Side-chain changes in a nanobody designed against a DUF4738 domain-containing protein

The target was a bacterial DUF4738 domain-containing protein: MKISTCLCLLGFLACLSCKSDAKSGEAERTDLHVVAKPDMQDKSSERMPISDVTTRFRFRGKPCEAQVFRTPDETLPRVKDEEGNEYVDNRITLRITSEGKTLVDRSFTKDNFASVVEPRFLQHSIFEGLVYDTVTSQGVVFAASVSYPQSDLYVPIRLTLTSGGHIAMETEDLLDTYTDGGE

The starting nanobody, numbered sequentially along its chain, was: DVQLVESGGGLVQPGGSLRLSCAASGFTLSTNDVGWFRQAPGKEREFIGAINRALGKPFYAVSEWGRFTISRDNSKNTLYLQMNSLRPEDTAVYYCAARVVIEEELGKTKDYWGQGTLVTVSS

Co-folded model of the target and the binder:
């Protein structure tokens, strides 16, 4: 795949009586002419598939539609794991419409979550997903995930988009703030 | 009505493994946030991990990543906690908890807790 044929430079190494009539075999001579392989080979980065999900819901009595579009974005910094594998990070756009009118049209990258995700975790993660969750009295709620690539180690982030267009973010560990009222 | 009942606690030696279960009734686990907590004697209740209802996969407190695994069986409406490489410091009462949607249009939820199951890690 990526170590295909590099062009080579051939060293001038002379002495080649190459009559190619001899195929002794398959002795592939290493044939190659095997020059030194350049270390400029393109190394493929891993990419998540493109995802385009539409969810229909009602908010304050009106029909709404959310479109979540995730795509690898080659302009973002690559993420490397401990073995040196590279991963392309994602951009996710969110568009919410109601009755033909656009209410939200936003683009997110993992850096949008820097206030709620520990910096070292964020550095090693990709923006894996954004999923419609529910509606609350405060707004429309989505769950985002920032994850080590190809791993079950991730941080869930709750995003609440209010009717005024503001976005509130908080980490999901707020579930653990059980409200044991009134014991 | 909503109930969460934990089971599977007991005495286990250091290095051992234990699987806890949480049987849920009165709501569907797969459409609500559900998770595990623990409380050691004299300490505050501590988050272990949960399954986010929207993302559908477990997430964990960073300190517990790797030793504990959360899963669920939707056909039995049961949440599990698999604990491996147990240490005396894991001795605690373990609680199942859920944040259950009670009014979807308004987004209201209510939190429910089980009564807990005791895990003791000791030789």
């Amino acid at each position: 795949m990526k170590i295909s044929t590099c062009l080579c430079l051939l060293g001038f190494l002379a002495c080649l009586s190459c009559k190619s009539d001899a195929k002794s075999g398959e002795a592939e001579r290493t044939d190659l002419h095997v020059v030194a392989k350049p270390d400029m080979q393109d190394k493929s980065s891993e990419r998540m598939p493109i995802s385009d999900v539409t969810t229909r819901f009602r908010f304050r009595g009106k029909p709404c539609e959310a479109q979540v579009f995730r795509t690898p974005d080659e302009t973002l910094p690559r993420v490397k794991d401990e073995e040196g594998n590279e991963y392309v990070d994602n951009r996710i756009t969110l568009r919410i419409t109601s009755e033909g009118k656009t209410l939200v049209d936003r683009s997110f990258t993992k850096d949008n979550f820097a206030s709620v995700v520990e910096p070292r975790f964020l550095q090693h993660s990709i923006f894996e997903g954004l999923v419609y969750d529910t509606v609350t009295s405060q707004g429309v709620v989505f769950a985002a995930s920032v994850s080590y690539p190809q791993s079950d180690l991730y941080v869930p982030i709750r995003l609440t988009l209010t009717s005024g267009g503001h976005i509130a973010m908080e980490t999901e560990d707020l579930l653990d703030t059980y409200t044991d009222g009134g014991e | 009505d909503v109930q969460l009942v934990e089971s599977g606690g007991g005495l286990v030696q250091p290095g051992g493994s234990l699987r806890l279960s949480c049987a849920a009734s009165g709501f569907t686990l797969s459409t609500n946030d559900v998770g595990w907590f623990r409380q050691a004697p004299g300490k505050e209740r501590e988050f272990i991990g949960a399954i986010n209802r929207a993302l559908g996969k477990p997430f964990y407190a960073v300190s517990e990543w790797g030793r504990f695994t959360i899963s669920r069986d939707n056909s039995k409406n049961t949440l599990y906690l698999q604990m491996n490489s147990l240490r005396p410091e894991d001795t605690a009462v373990y609680y199942c908890a859920a944040r259950v949607v009670i009014e979807e249009e308004l987004g209201k939820t209510k939190d429910y807790w089980g009564q807990g199951t005791l895990v003791t890690v000791s030789s």

All structures and outcomes described here were computed predictions, not measurements.

In the first round, A54→M + E104→H + G107→M moved predicted binding sharply downward from that of the starting design. Binder A54 had rested against target D133, E104 had grazed target V135, and G107 had shared a backbone hydrogen bond with that valine. The variant could not be placed reliably, so its contacts offered no explanation.

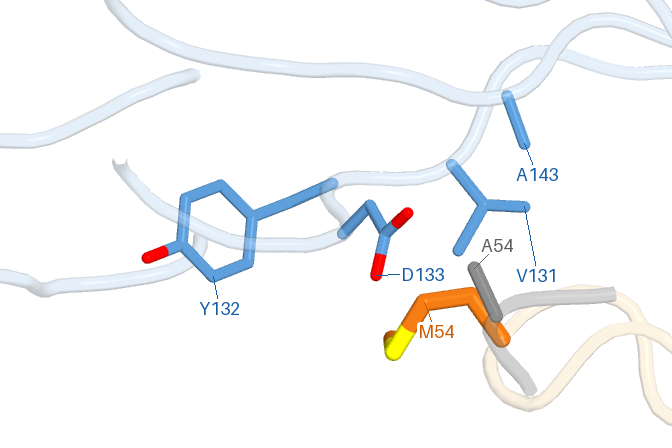
A54→M is overlaid on the earlier pose, with the old side chain gray, the new one orange and target V131, Y132, D133 and A143 blue. Only one of the repeated predictions is pictured each time, with dashes for its possible hydrogen bonds; the description keeps to bonds found in a majority of the models.

The D33→S + L55→F + E103→D variant was expected to bind more weakly than the starting design. Binder D33 had lain near the like charge of target E172, E103 had lacked a stable partner, and L55 had nestled among target V131, A143, S145, Y154 and P156. Phenylalanine may have been too bulky there, although no dependable pose emerged to support this.

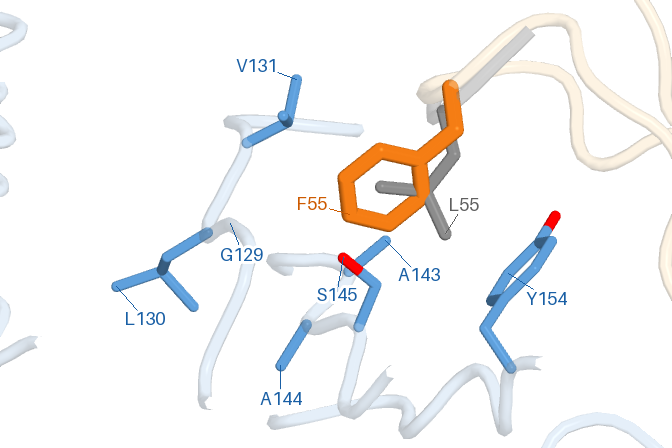
L55→F is overlaid on the earlier pose beside target V131, A143, S145 and Y154.

In the third round, the D33→G + N52→H variant was predicted to gain affinity. Binder H52 kept the asparagine's hydrogen bond to target E172 and added packing against E172 and P156. Glycine removed the binder's negative charge near E172 and only brushed target L175. Either effect could have helped, and both changes entered the working design.

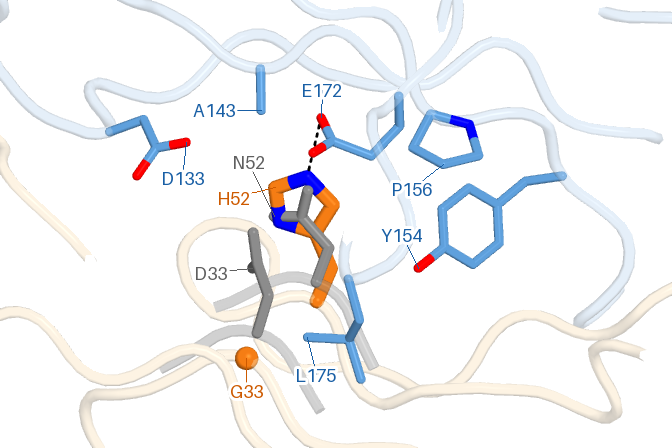
N52→H and D33→G are shown with target P156, E172 and L175.

With G107→R + D111→I + Y112→I, the nanobody became a weaker binder in the model. Binder R107 packed against target V135 and hydrogen-bonded to its backbone, where glycine had by then made little contact. Binder position 111 exchanged light contact with target L175 and D176 for packing on E183, while position 112 stayed unengaged. The pose shifted, perhaps offsetting the added contacts, and the changes were dropped.

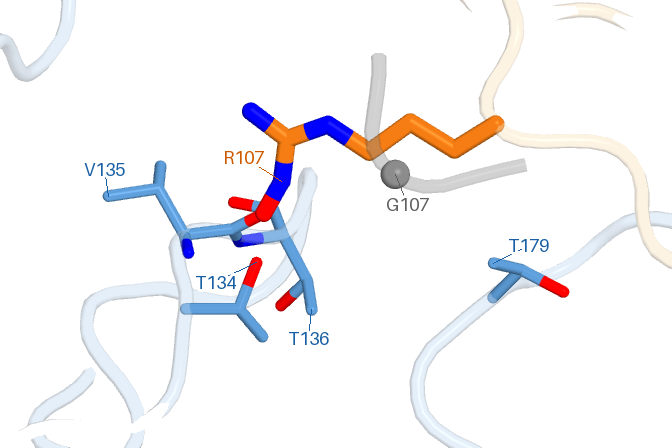
G107→R is shown near target T134, V135 and T136, with the old binder laid onto the new pose.

Once R53→Y + K57→F + F59→T was introduced, the computed interaction weakened greatly. Binder R53 and K57 had formed salt bridges with target D133 and E128, respectively, and F59 had covered target Y154, P156 and L174. No reliable pose remained. Removing two positive charges from an acidic face was a plausible cause, as was shrinking residue 59.

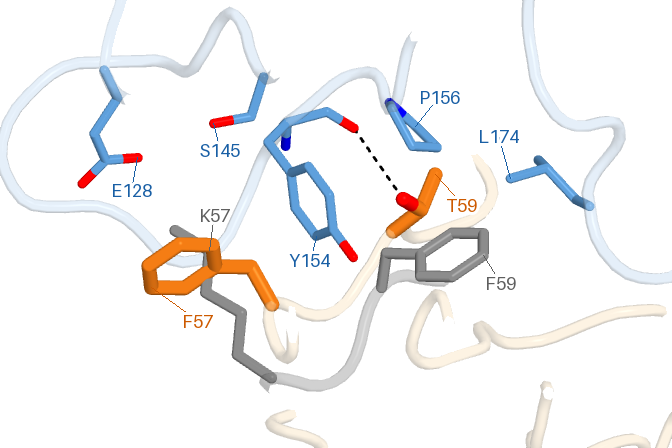
F59→T and K57→F are shown with target E128, Y154, P156 and L174.

In the sixth round, F59→K + K108→E + D111→L raised modelled binding far above that of the working design. Binder K59 preserved the phenylalanine's packing on target Y154, P156 and L174, as lysine's long hydrocarbon stem allows, and added a hydrogen bond to the Y154 backbone. Binder L111 replaced the aspartate's glancing contacts with packing on target T177 and a backbone hydrogen bond to target D180. Binder position 108 had no steady contact before or after, suggesting that the gain arose at 59, 111 or both. All three changes were carried forward.

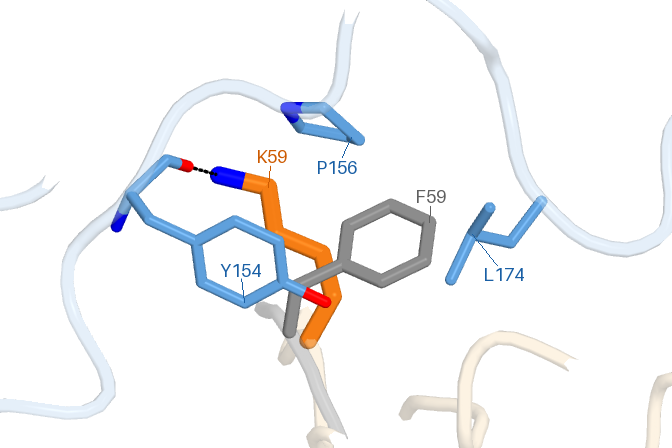
F59→K is shown with target Y154, P156 and L174.

The L106→T variant was expected to bind on par with the working design. The binder's leucine had only skimmed target V135, T136 and S137, and threonine made no lasting contact, so little seemed to depend on this side chain. Leucine was retained.

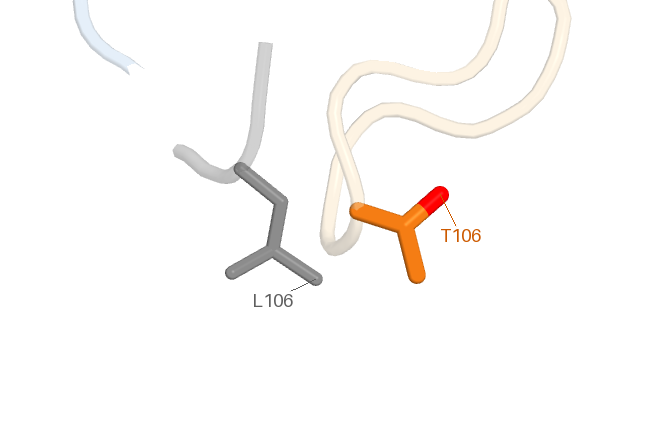
L106→T is shown with no target residue near enough to be drawn.

The G33→V + K57→R + K59→Y variant was predicted to lose much of its affinity. Binder V33 packed against target L174 and L175, where glycine had hardly made contact. Binder R57 kept the lysine's salt bridge to target E128 and its hydrogen bonds, but no longer packed against E128 or D152. Binder Y59 covered the same target residues as lysine without bonding to the Y154 backbone. Both lysines may have fitted better than their larger replacements, though the round isolated no single change. None was kept.

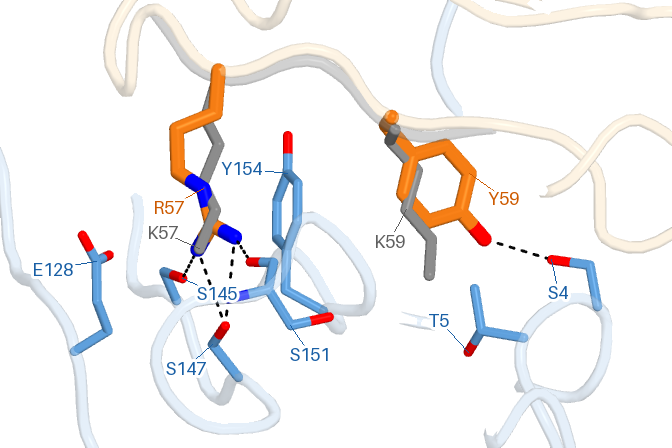
K57→R and K59→Y are shown near target E128, S147, S151 and Y154, with the old binder laid onto the new pose.

In the ninth round, G33→D made the nanobody a tighter binder in the prediction. The restored aspartate lightly touched target L174 as well as L175 and was no longer close to E172. Meanwhile, binder R53 gained a salt bridge to target E172, despite approaching the like charge of target R158, and binder H52 traded packing on E172 for P156. The benefit therefore appeared indirect, and suggested that the value of aspartate here depended on its neighbours. D33 joined the working design.

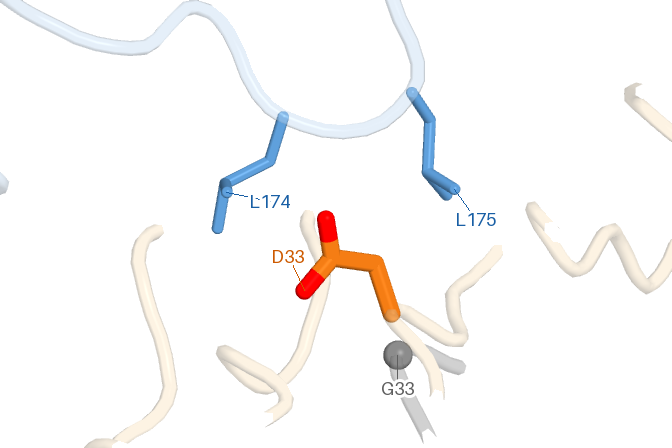
G33→D is shown with target L174 and L175.

After E105→D, the computed interaction persisted essentially unaltered. Both binder residues hydrogen-bonded to target S137 through their backbone, which presumably made side-chain length unimportant. The working design kept E105.

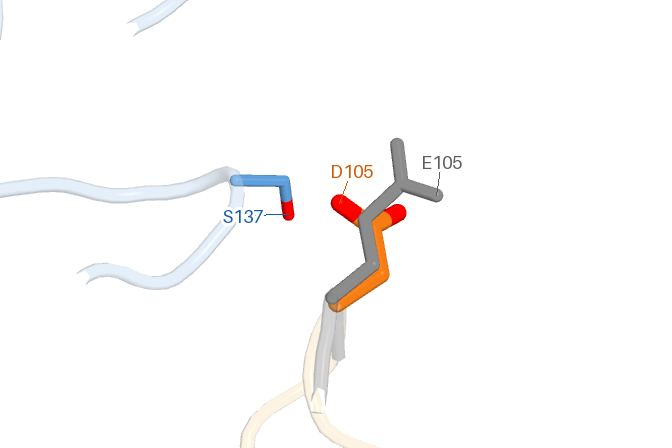
E105→D is shown with target S137.

According to the model, V34→L + R53→K + L55→D sent binding steeply downward. Binder position 34 still only grazed target L175, while K53 kept the salt bridge to target D133 but lost the one to E172. Binder L55 had packed against target V131, A143, A144, S145 and P156, whereas aspartate scarcely reached V131, and the pose shifted. Burying a carboxylate on such a largely nonpolar patch is costly, which made L55→D a likely contributor. The variant was set aside.

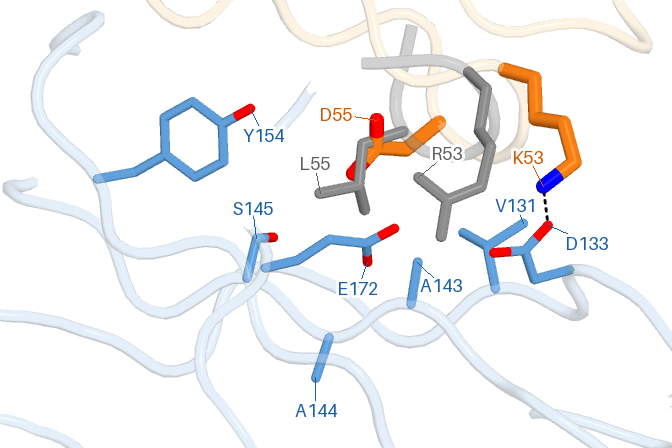
L55→D and R53→K are shown with target V131, D133, A143, S145 and E172.

The P58→N variant was expected to bind about as well as the working design. The proline's packing on target D152 gave way to faint contact with D152 and Y154. Binder Y60 settled against D152 and binder K59 against target L174, possibly compensating. Proline stayed in place.

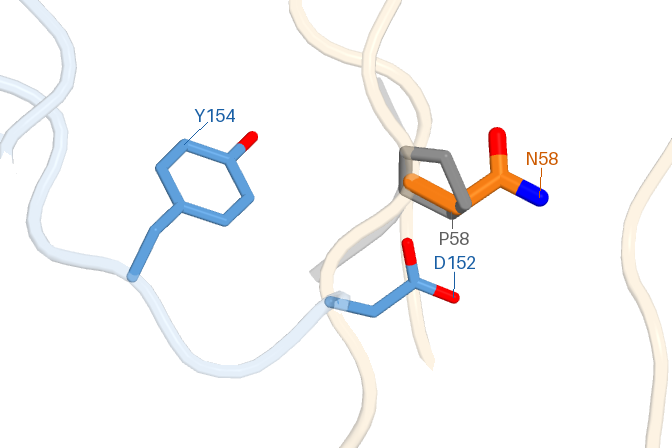
P58→N is shown with target D152 and Y154.

In the thirteenth round, the L111→H variant was predicted to lose affinity. The binder's leucine had packed against target L175 and T177 and made a backbone hydrogen bond to D180, whereas histidine merely brushed L175 and E183. Binder R99 also lost its salt bridge to target D180, and binder W113 its packing on T177. This single change suggested that a nonpolar side chain of suitable shape helped seat that stretch of the target, and L111 was retained.

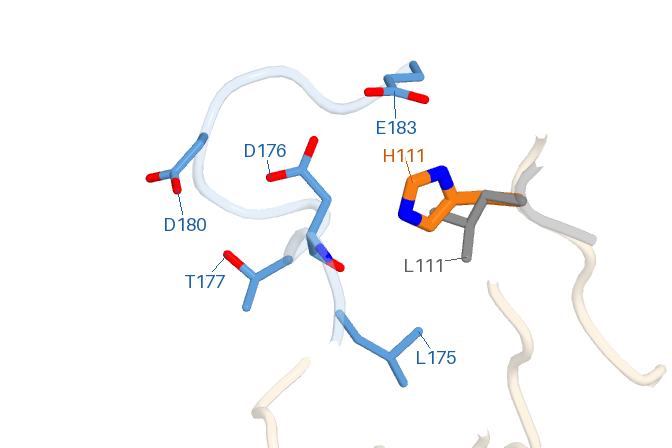
L111→H is shown with target L175, T177, D180 and E183.

With L55→V + E105→D, the nanobody became a weaker binder by prediction. Binder V55 packed against target S145 and Y154, giving up V131, A143, A144 and P156, and binder D105 lost hold of target S137. Because E105→D alone had been neutral, the shorter reach of valine was the likelier cause. Neither change was adopted.

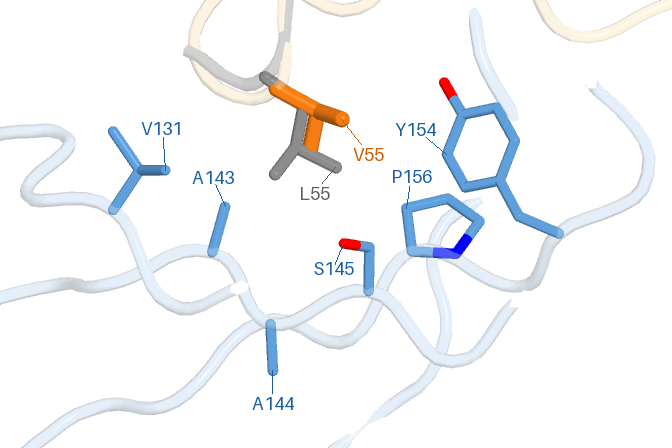
L55→V is shown with target V131, A143, S145, Y154 and P156.

Once L55→S + K57→I was introduced, the modelled interaction weakened greatly. Binder S55 made only slight contact with target V131 and Y154 in place of the leucine's broad packing. Binder I57 kept its packing and backbone hydrogen bond with target Y154 but, lacking an amino group on its side chain, lost the E128 salt bridge and the hydrogen bonds to S147 and S151. Both losses probably mattered, and the working design stood.

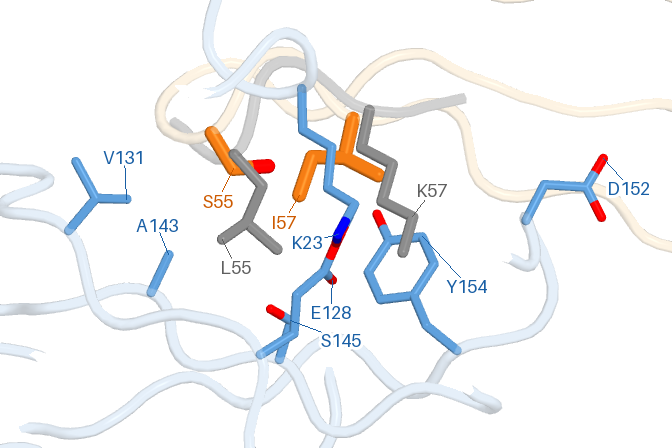
K57→I and L55→S are shown with target E128, V131, S145, D152 and Y154.

The best design overall came from the ninth round and was predicted to bind far more strongly than the starting nanobody. It differed by N52→H + F59→K + K108→E + D111→L, position 33 having returned to aspartate: DVQLVESGGGLVQPGGSLRLSCAASGFTLSTNDVGWFRQAPGKEREFIGAIHRALGKPKYAVSEWGRFTISRDNSKNTLYLQMNSLRPEDTAVYYCAARVVIEEELGETKLYWGQGTLVTVSS

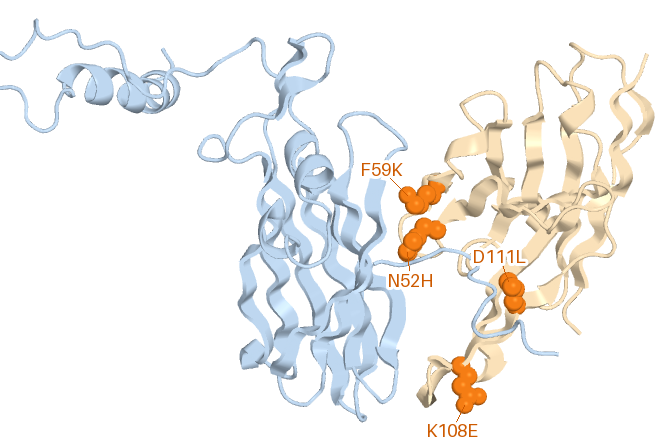
The final complex is shown with the target pale blue, the binder pale orange and the side chains that differ from the start as orange spheres.

Taken together, the predictions favored a binder that met this target's acidic residues and nonpolar patches mainly through CDR2. They favored leucine at binder position 55, against target V131, A143, A144, S145 and P156. Around it they favored positive side chains, with R53 pairing with target D133 and E172, K57 with target E128, and K59 lying along target Y154 and bonding to its backbone. Binder H52 combined packing with a hydrogen bond to target E172, and in this setting aspartate was preferred to glycine at binder position 33.

In CDR3, the predictions favored leucine at 111 against target L175 and T177, supported by the binder's framework aromatics F37, F47 and W113 and by the salt bridge from R99 to target D180. Binder positions 58, 105 and 106 tolerated the single changes tried. The predictions argued against histidine at 111 and against variants with a bulkier, shorter or polar residue at 55 or any tested replacement of R53 or K57, although those three positions were only changed in combination with others.